Interviewer: What is the target?

Designer: The sulfur carrier subunit of molybdopterin synthase, from Candidatus Hadarchaeia. The binder is a nanobody.

Interviewer: Here are the starting sequences, each numbered sequentially, with no antibody scheme.

Target: MKVKVKFIGAFRDAAGVSETEVSGVKNIRGLFDALVKNFGENLKNEMFDPKTNNLLDWVFVSLNGKTVRLPEDLDRPLQNGDVIVIYPPLAGG

Nanobody: QVQLQESGGGLVQAGGSLRLSCAVSGISEPMDDYYWYRQAPGKQRELVAIILDNLNTIYADSAKGRFTISRDNTKNTVYLQMDNLKPEDTAVYYCNADKDDVEYWGQGTQVTVSS

Predicted complex (target, then binder):
């Protein structure tokens, strides 16, 4: 089972690539853990508060074109071929 | 020598419409993803709309319901249809795209919305 992750803006800069594939994750929480492990402190620092380990409020996520509510949807399951987009705040939002 | 060239900007009355185009030259393959940014005088550049290679779209709240991003891979071109324009939409609009982890920017096109 594989999912595709696309990184936009500061997240692309921190990850060093525009996209990656991630295997063996059950949900968005597991996906975030795998991304931090694979891409290290640069990505971790763009996504998480280093003192609390809480997700920063400027991290937005789309799953197959639909908004993901965070932290409420962290346990939302993922399926093979899912496309996740991690993006910064957009104009007016 | 991949180049992105925006067109379609100009002066329009509030409530009017414009269609921006951004043509990619110097490469025959389609881009992966396209982005429209804008920058008003004295403000930071802000992301307005995204269209992915799978055609999924993401819009800023300020753009939802008024702007539509689309792409034509046979012409290597991305579009931004802007309807019901407001003076707050006045900015230079930039096309941005990526291909194989390489990022490309256009030079921008001015949109001016008068009241």
């Amino acid at each position: 089972m594989k999912v595709k992750v696309k990184f936009i803006g500061a997240f692309r800069d921190a990850a060093g690539v525009s996209e990656t594939e991630v295997s063996g994750v059950k949900n968005i929480r597991g996906l975030f853990d795998a991304l931090v492990k694979n891409f290290g402190e640069n990505l971790k620092n763009e996504m998480f508060d280093p003192k609390t380990n809480n997700l920063l409020d400027w991290v937005f996520v789309s799953l197959n074109g639909k908004t993901v509510r965070l932290p409420e949807d962290l346990d939302r399951p993922l399926q093979n071929g899912d496309v996740i987009v991690i993006y910064p705040p957009l104009a007016g939002g | 020598q991949v180049q992105l060239q925006e067109s379609g900007g100009g002066l329009v009355q509030a409530g009017g419409s414009l269609r921006l185009s951004c043509a990619v030259s110097g490469i025959s393959e389609p881009m992966d993803d396209y982005y429209w940014y804008r920058q008003a005088p004295g403000k930071q550049r802000e992301l307005v709309a995204i269209i992915l290679d799978n055609l999924n779209t993401i819009y800023a709240d300020s753009a939802k319901g008024r702007f539509t991003i689309s792409r034509d891979n046979t012409k290597n071109t991305v579009y931004l249809q802007m309807d019901n324009l407001k003076p707050e939409d006045t900015a230079v609009y930039y096309c941005n795209a990526d291909k194989d982890d390489v990022e490309y920017w256009g030079q921008g096109t001015q949109v001016t919305v008068s009241s």

Where is the site?

Designer: It spans the target's strand residues K6, I8, V85 and Y87, helical R12, the V17 and S18 loop, and the tail around L90 and A91. All structures and outcomes here are computed, not measured. Each candidate is compared with the incumbent, the best design so far.

Interviewer: Take I50L+D98E+D101Q. The binder's I50 rests on target I8, D98 forms a salt bridge with R12, and D101 touches V17 and hydrogen-bonds to S18. Would the complex be more or less stable?

Designer: Less stable, by prediction. No reliable pose emerges, so I can't single out a swap. The starting design stays.

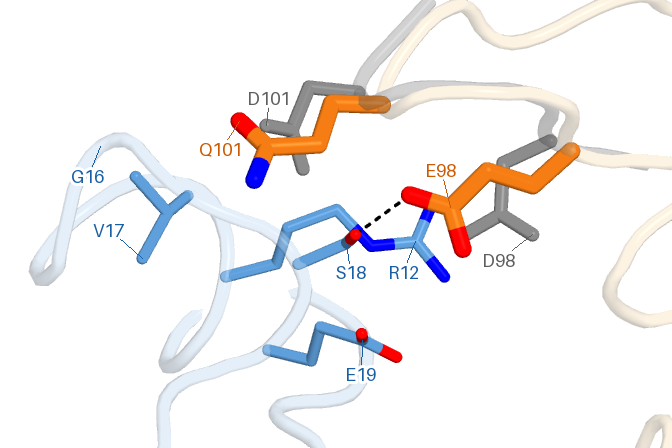
Binder swaps D101Q and D98E near target R12 and G16 to E19, with old side chains gray, new ones orange and target residues blue. Throughout, dashed lines are the polar contacts of just the one model drawn; only those that persist from model to model count as bonds in the text.

Interviewer: In Y35L+N54K+D101I, binder Y35 lies against target I8, N54 grazes V83, and D101 holds V17 and S18. Which way does binding move?

Designer: No real change is predicted, so the incumbent remains. L35 hardly reaches I8, K54 sits near the target's similarly charged K4, and I101 trades hydrogen bonds for packing on G16 and V17. Gains and losses may cancel.

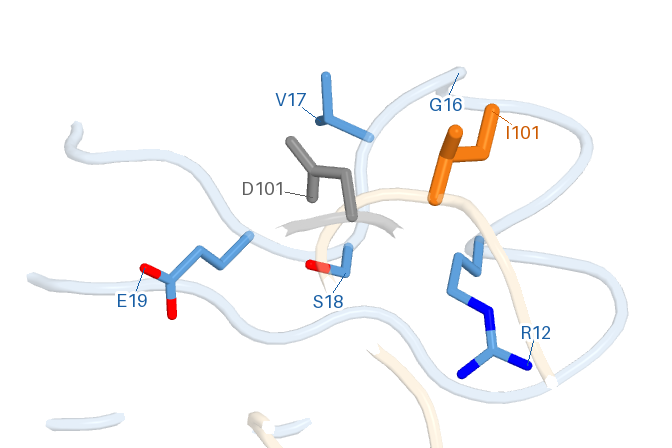
Binder swap D101I beside target R12 and G16 to E19.

Interviewer: Is Y34F+N56D+D101N a stronger binder? Its Y34 has no lasting target contact, N56 meets target G65, and D101 sits at V17 and S18.

Designer: Yes, it's predicted stronger and becomes the incumbent. F34 still has no steady partner, D56 keeps G65, and N101 keeps the aspartate's packing and hydrogen bonds. Shedding a charge near target E19 might help, but these similar contacts don't explain the gain.

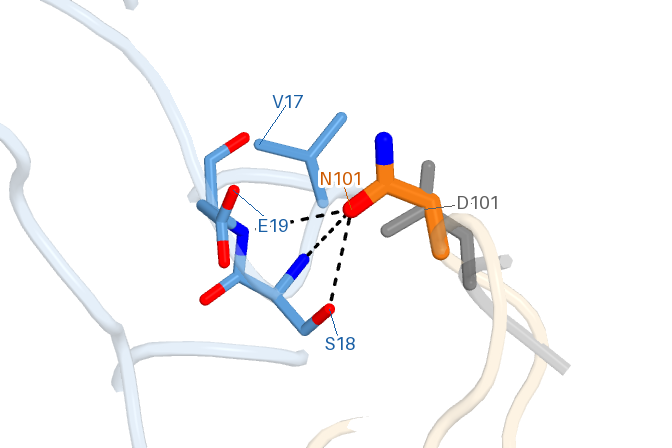
Binder swap D101N beside target V17, S18 and E19.

Interviewer: D33Q+D56N replaces the binder's D33, which packs and forms a salt bridge with target K6, and D56, which touches G65. What happens to stability?

Designer: It's predicted to rise, and both swaps carry forward. Q33 packs against K6 and hydrogen-bonds to it, while the restored N56 only brushes N64 and G65. Binder D53 still pairs with K6, so a second acid may be unnecessary, though either swap could be responsible.

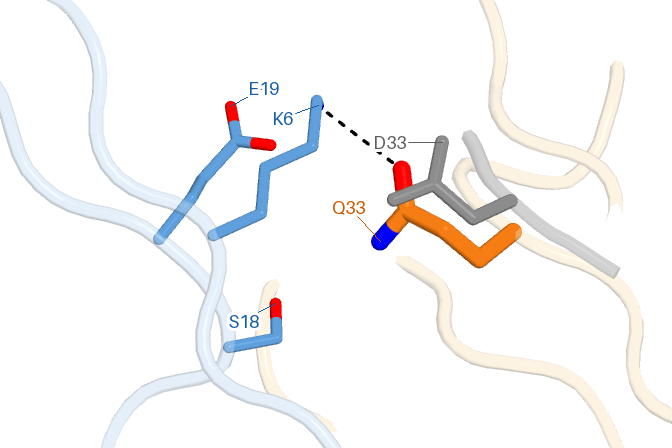
Binder swap D33Q with target K6, S18 and E19.

Interviewer: Consider L52G+N101V. Binder L52 leans on target K6, while N101 touches V17 and hydrogen-bonds to R12 and S18. Does binding go up or down?

Designer: Sharply down in the prediction, with no dependable pose. Glycine removes a packing side chain and valine can't make side-chain hydrogen bonds. Yet the candidate with isoleucine at 101 holds level, so those bonds alone may not explain it.

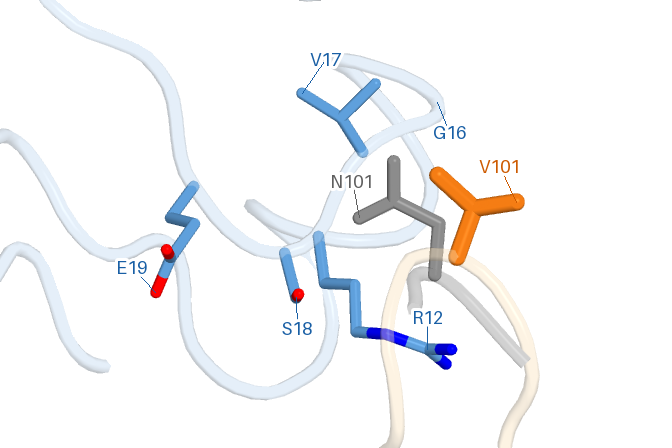
Binder swap N101V, laid onto the incumbent's pose, near target R12 and G16 to E19.

Interviewer: Does N54L+N101H bind more strongly? Binder N54 has no steady partner, and N101 has those same contacts with target R12, V17 and S18.

Designer: No, it's predicted much weaker, and its placement is uncertain. A histidine ring may fit poorly against that loop, but I can't exclude an effect from leucine.

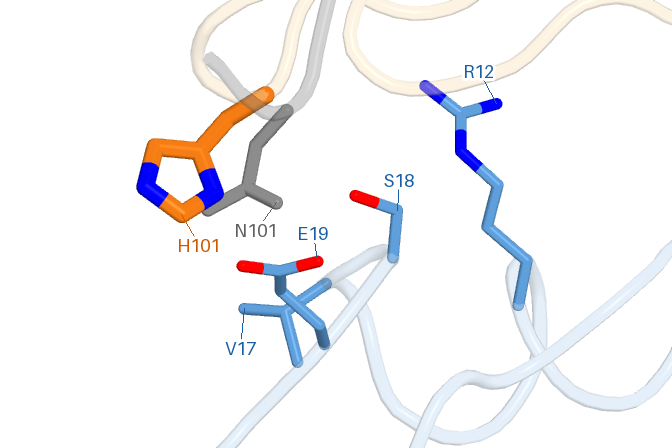
Binder swap N101H, laid onto the incumbent's pose, near target R12, V17, S18 and E19.

Interviewer: With Y35W+L52F+D53L, binder Y35 starts against target I8 and L52 against K6. D53 pairs with K6 but lies near the acidic E19. How stable is the complex?

Designer: Far less stable, as modelled, with no trustworthy pose. Larger rings could crowd the target's strand, and leucine can't form the salt bridge. Both explanations are guesses.

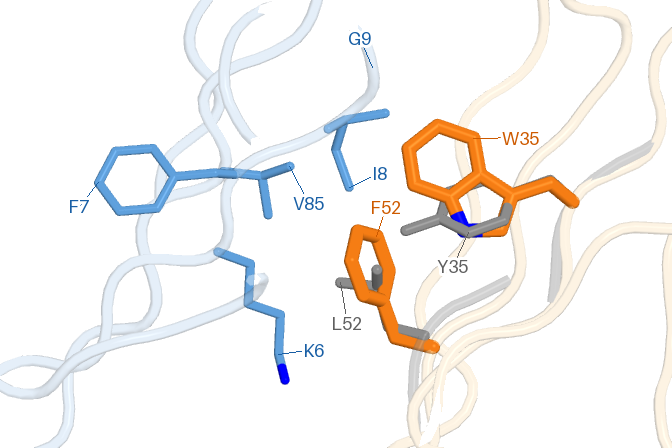
Binder swaps Y35W and L52F, laid onto the incumbent's pose, near target K6 to G9 and V85.

Interviewer: D53G+I58L changes the binder's D53, paired with target K6, and I58, which rests on Y87. In which direction does binding shift?

Designer: Steeply downward, by prediction. G53 scarcely meets K6, and binder L52 loses it too. L58 reaches Y87 and L90, and binder D61 gains target A91, but E46 and L47 lose contacts with A91. Losing the salt bridge or shifting the tail could each be costly.

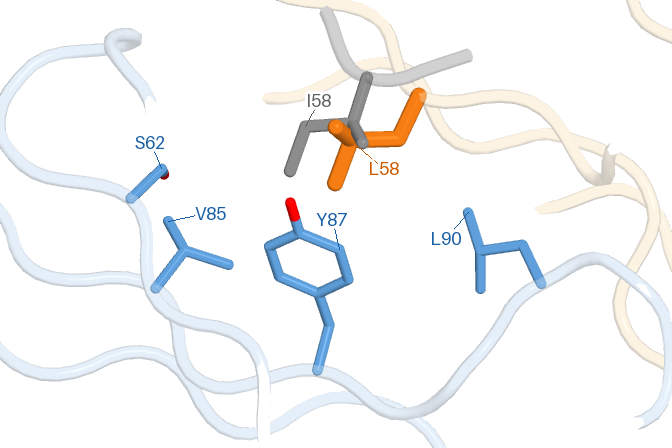
Binder swap I58L with target S62, V85, Y87 and L90.

Interviewer: Is E103W a stronger binder? Its E103 packs and forms a salt bridge with target R12, while sitting near the acidic D13.

Designer: Yes, it's predicted far stronger and is the new incumbent. W103 spreads across R12, G16, V17 and S18, and binder L47 gains target P88. The broad ring probably covers surface that glutamate can't, while removing repulsion from D13. Binder D98 still supplies a salt bridge to R12.

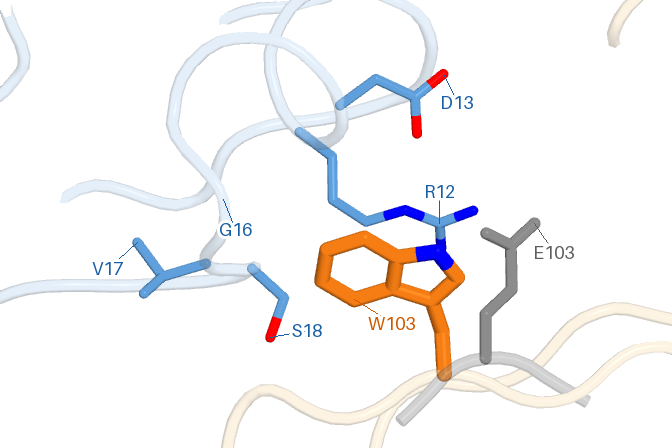
Binder swap E103W with target R12, D13, G16, V17 and S18.

Interviewer: In Q33Y+N96Q+D98E, binder Q33 hydrogen-bonds to target K6 and N96 to R12, while D98 pairs with R12 and touches S18. More stable or less?

Designer: Much less, the prediction says. Y33 touches K6 and hydrogen-bonds to E19, Q96 has no lasting contact, and E98 turns to K6 and S18. Binder Y35 also loses target I8, though I50 gains it. R12 loses both polar partners, which plausibly outweighs the new contacts.

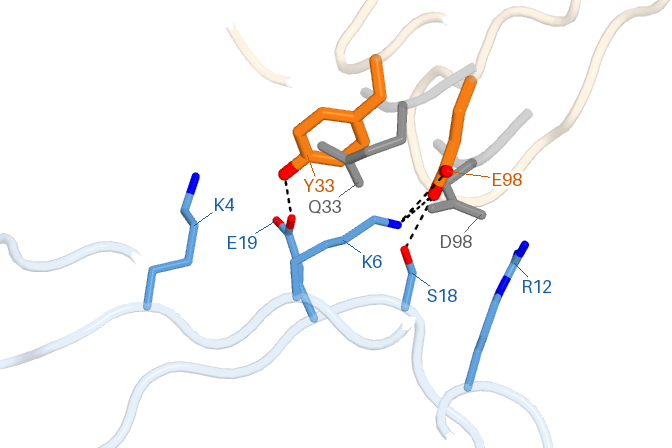
Binder swaps Q33Y and D98E with target K4, K6, R12, S18 and E19.

Interviewer: Q33E+W103S alters the binder's Q33, on target K6, and W103, across R12 and G16 to S18. Where does binding head?

Designer: It's predicted to fall a long way, leaving no convincing pose. Serine can't cover the tryptophan's patch, and E33 restores an acid near target E19. Both may contribute.

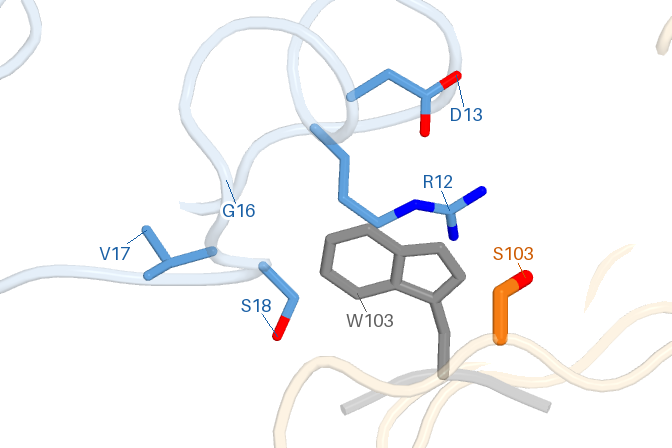
Binder swap W103S with target R12, D13, G16, V17 and S18.

Interviewer: The binder's N56 only skims target N64 and G65. Does N56K bind more strongly?

Designer: No, it's predicted much weaker. The nanobody adopts a different pose, with K56 hydrogen-bonding to Y87 and touching L90. The long, positive side chain may not suit the original arrangement, so even a lightly used position can matter.

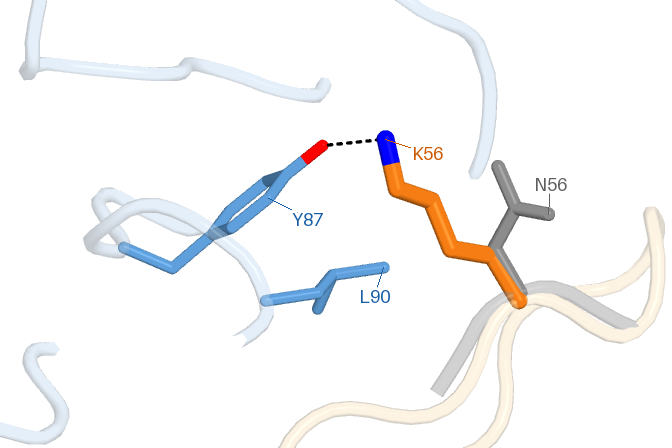
Binder swap N56K near target Y87 and L90, with the old binder laid onto the new pose.

Interviewer: What about stability with N56D+I58V+D98E? Binder N56 brushes target N64 and G65, I58 sits on Y87, and D98 meets R12 and S18.

Designer: A large drop is predicted, with no secure pose. Valine shortens the reach toward Y87, and glutamate lengthens R12's partner. Every candidate with D98E so far loses, which makes it suspect, but it always comes with other swaps.

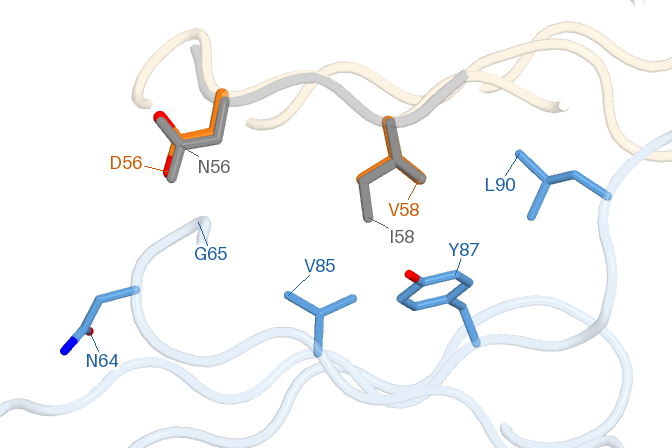
Binder swaps I58V and N56D, laid onto the incumbent's pose, near target N64, G65, V85, Y87 and L90.

Interviewer: Take D32S+D53E+N101G. Binder D32 and D53 lie near target E19, and D53 pairs with K6. N101 touches V17 and hydrogen-bonds to S18 and E19's backbone. Does binding improve or deteriorate?

Designer: It deteriorates greatly in the prediction. The repulsions with E19 ease and E53 keeps the salt bridge, but G101 only grazes V17 and S18, and binder L52 leaves K6. The lost grip probably costs more than the charge relief returns.

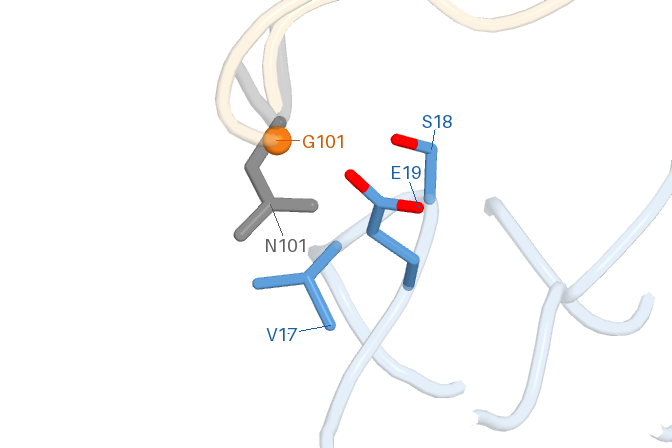
Binder swap N101G beside target V17, S18 and E19.

Interviewer: Is W103Y stronger? The binder's tryptophan covers target R12, G16, V17 and S18.

Designer: No, it's predicted far weaker. Y103 retains only R12, though binder I58 gains target V85. Tyrosine is also uncharged and aromatic, so tryptophan's advantage probably lies in its wider ring reaching the loop.

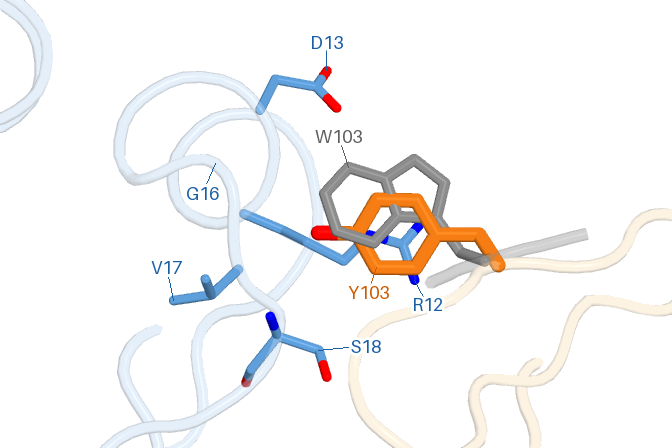
Binder swap W103Y with target R12, D13, G16, V17 and S18.

Interviewer: N56H replaces the binder asparagine that lightly touches target N64 and G65. Would the complex be more or less stable?

Designer: About equally stable, by prediction, so the incumbent stays. H56 rests against G65. This spot seems to accept a compact ring without rewarding it.

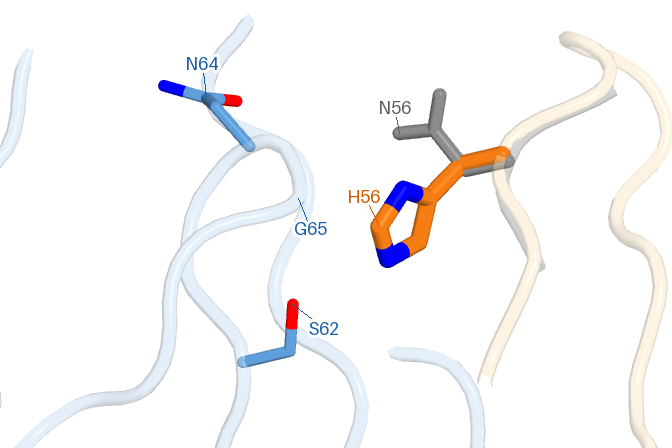
Binder swap N56H near target S62, N64 and G65.

Interviewer: Which design is best overall?

Designer: The one carrying D33Q+Y34F+D101N+E103W, with position 56 back to asparagine. It has a confidently modelled interface and is predicted to bind far better than the start.

Its sequence is: QVQLQESGGGLVQAGGSLRLSCAVSGISEPMDQFYWYRQAPGKQRELVAIILDNLNTIYADSAKGRFTISRDNTKNTVYLQMDNLKPEDTAVYYCNADKDNVWYWGQGTQVTVSS

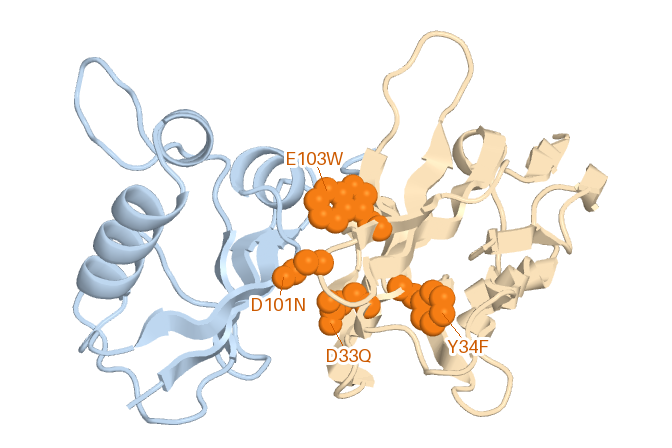
The whole final complex, with the target pale blue, the binder pale orange and side chains that differ from the start as orange spheres.

Interviewer: So what does this target want?

Designer: Most clearly, the predictions favor tryptophan at binder position 103, spanning target R12 and G16 to S18. With less certainty, because those swaps come in groups, they favor short polar partners for R12 at N96 and D98, and a compact hydrogen-bonding side chain, N101, against the V17 to E19 loop.

Target K6 is best served by neutral Q33, hydrophobic L52 and acidic D53. Binder Y35 and I58 provide packing on target I8 and Y87. Framework residues E46, L47, A60 and S62 hold the target's tail, though none of them is varied.

The predictions argue against smaller side chains at binder position 103 and lysine at 56. More tentatively, they disfavor lengthening D98, crowding the strand with larger rings, and putting glycine at 52, 53 or 101.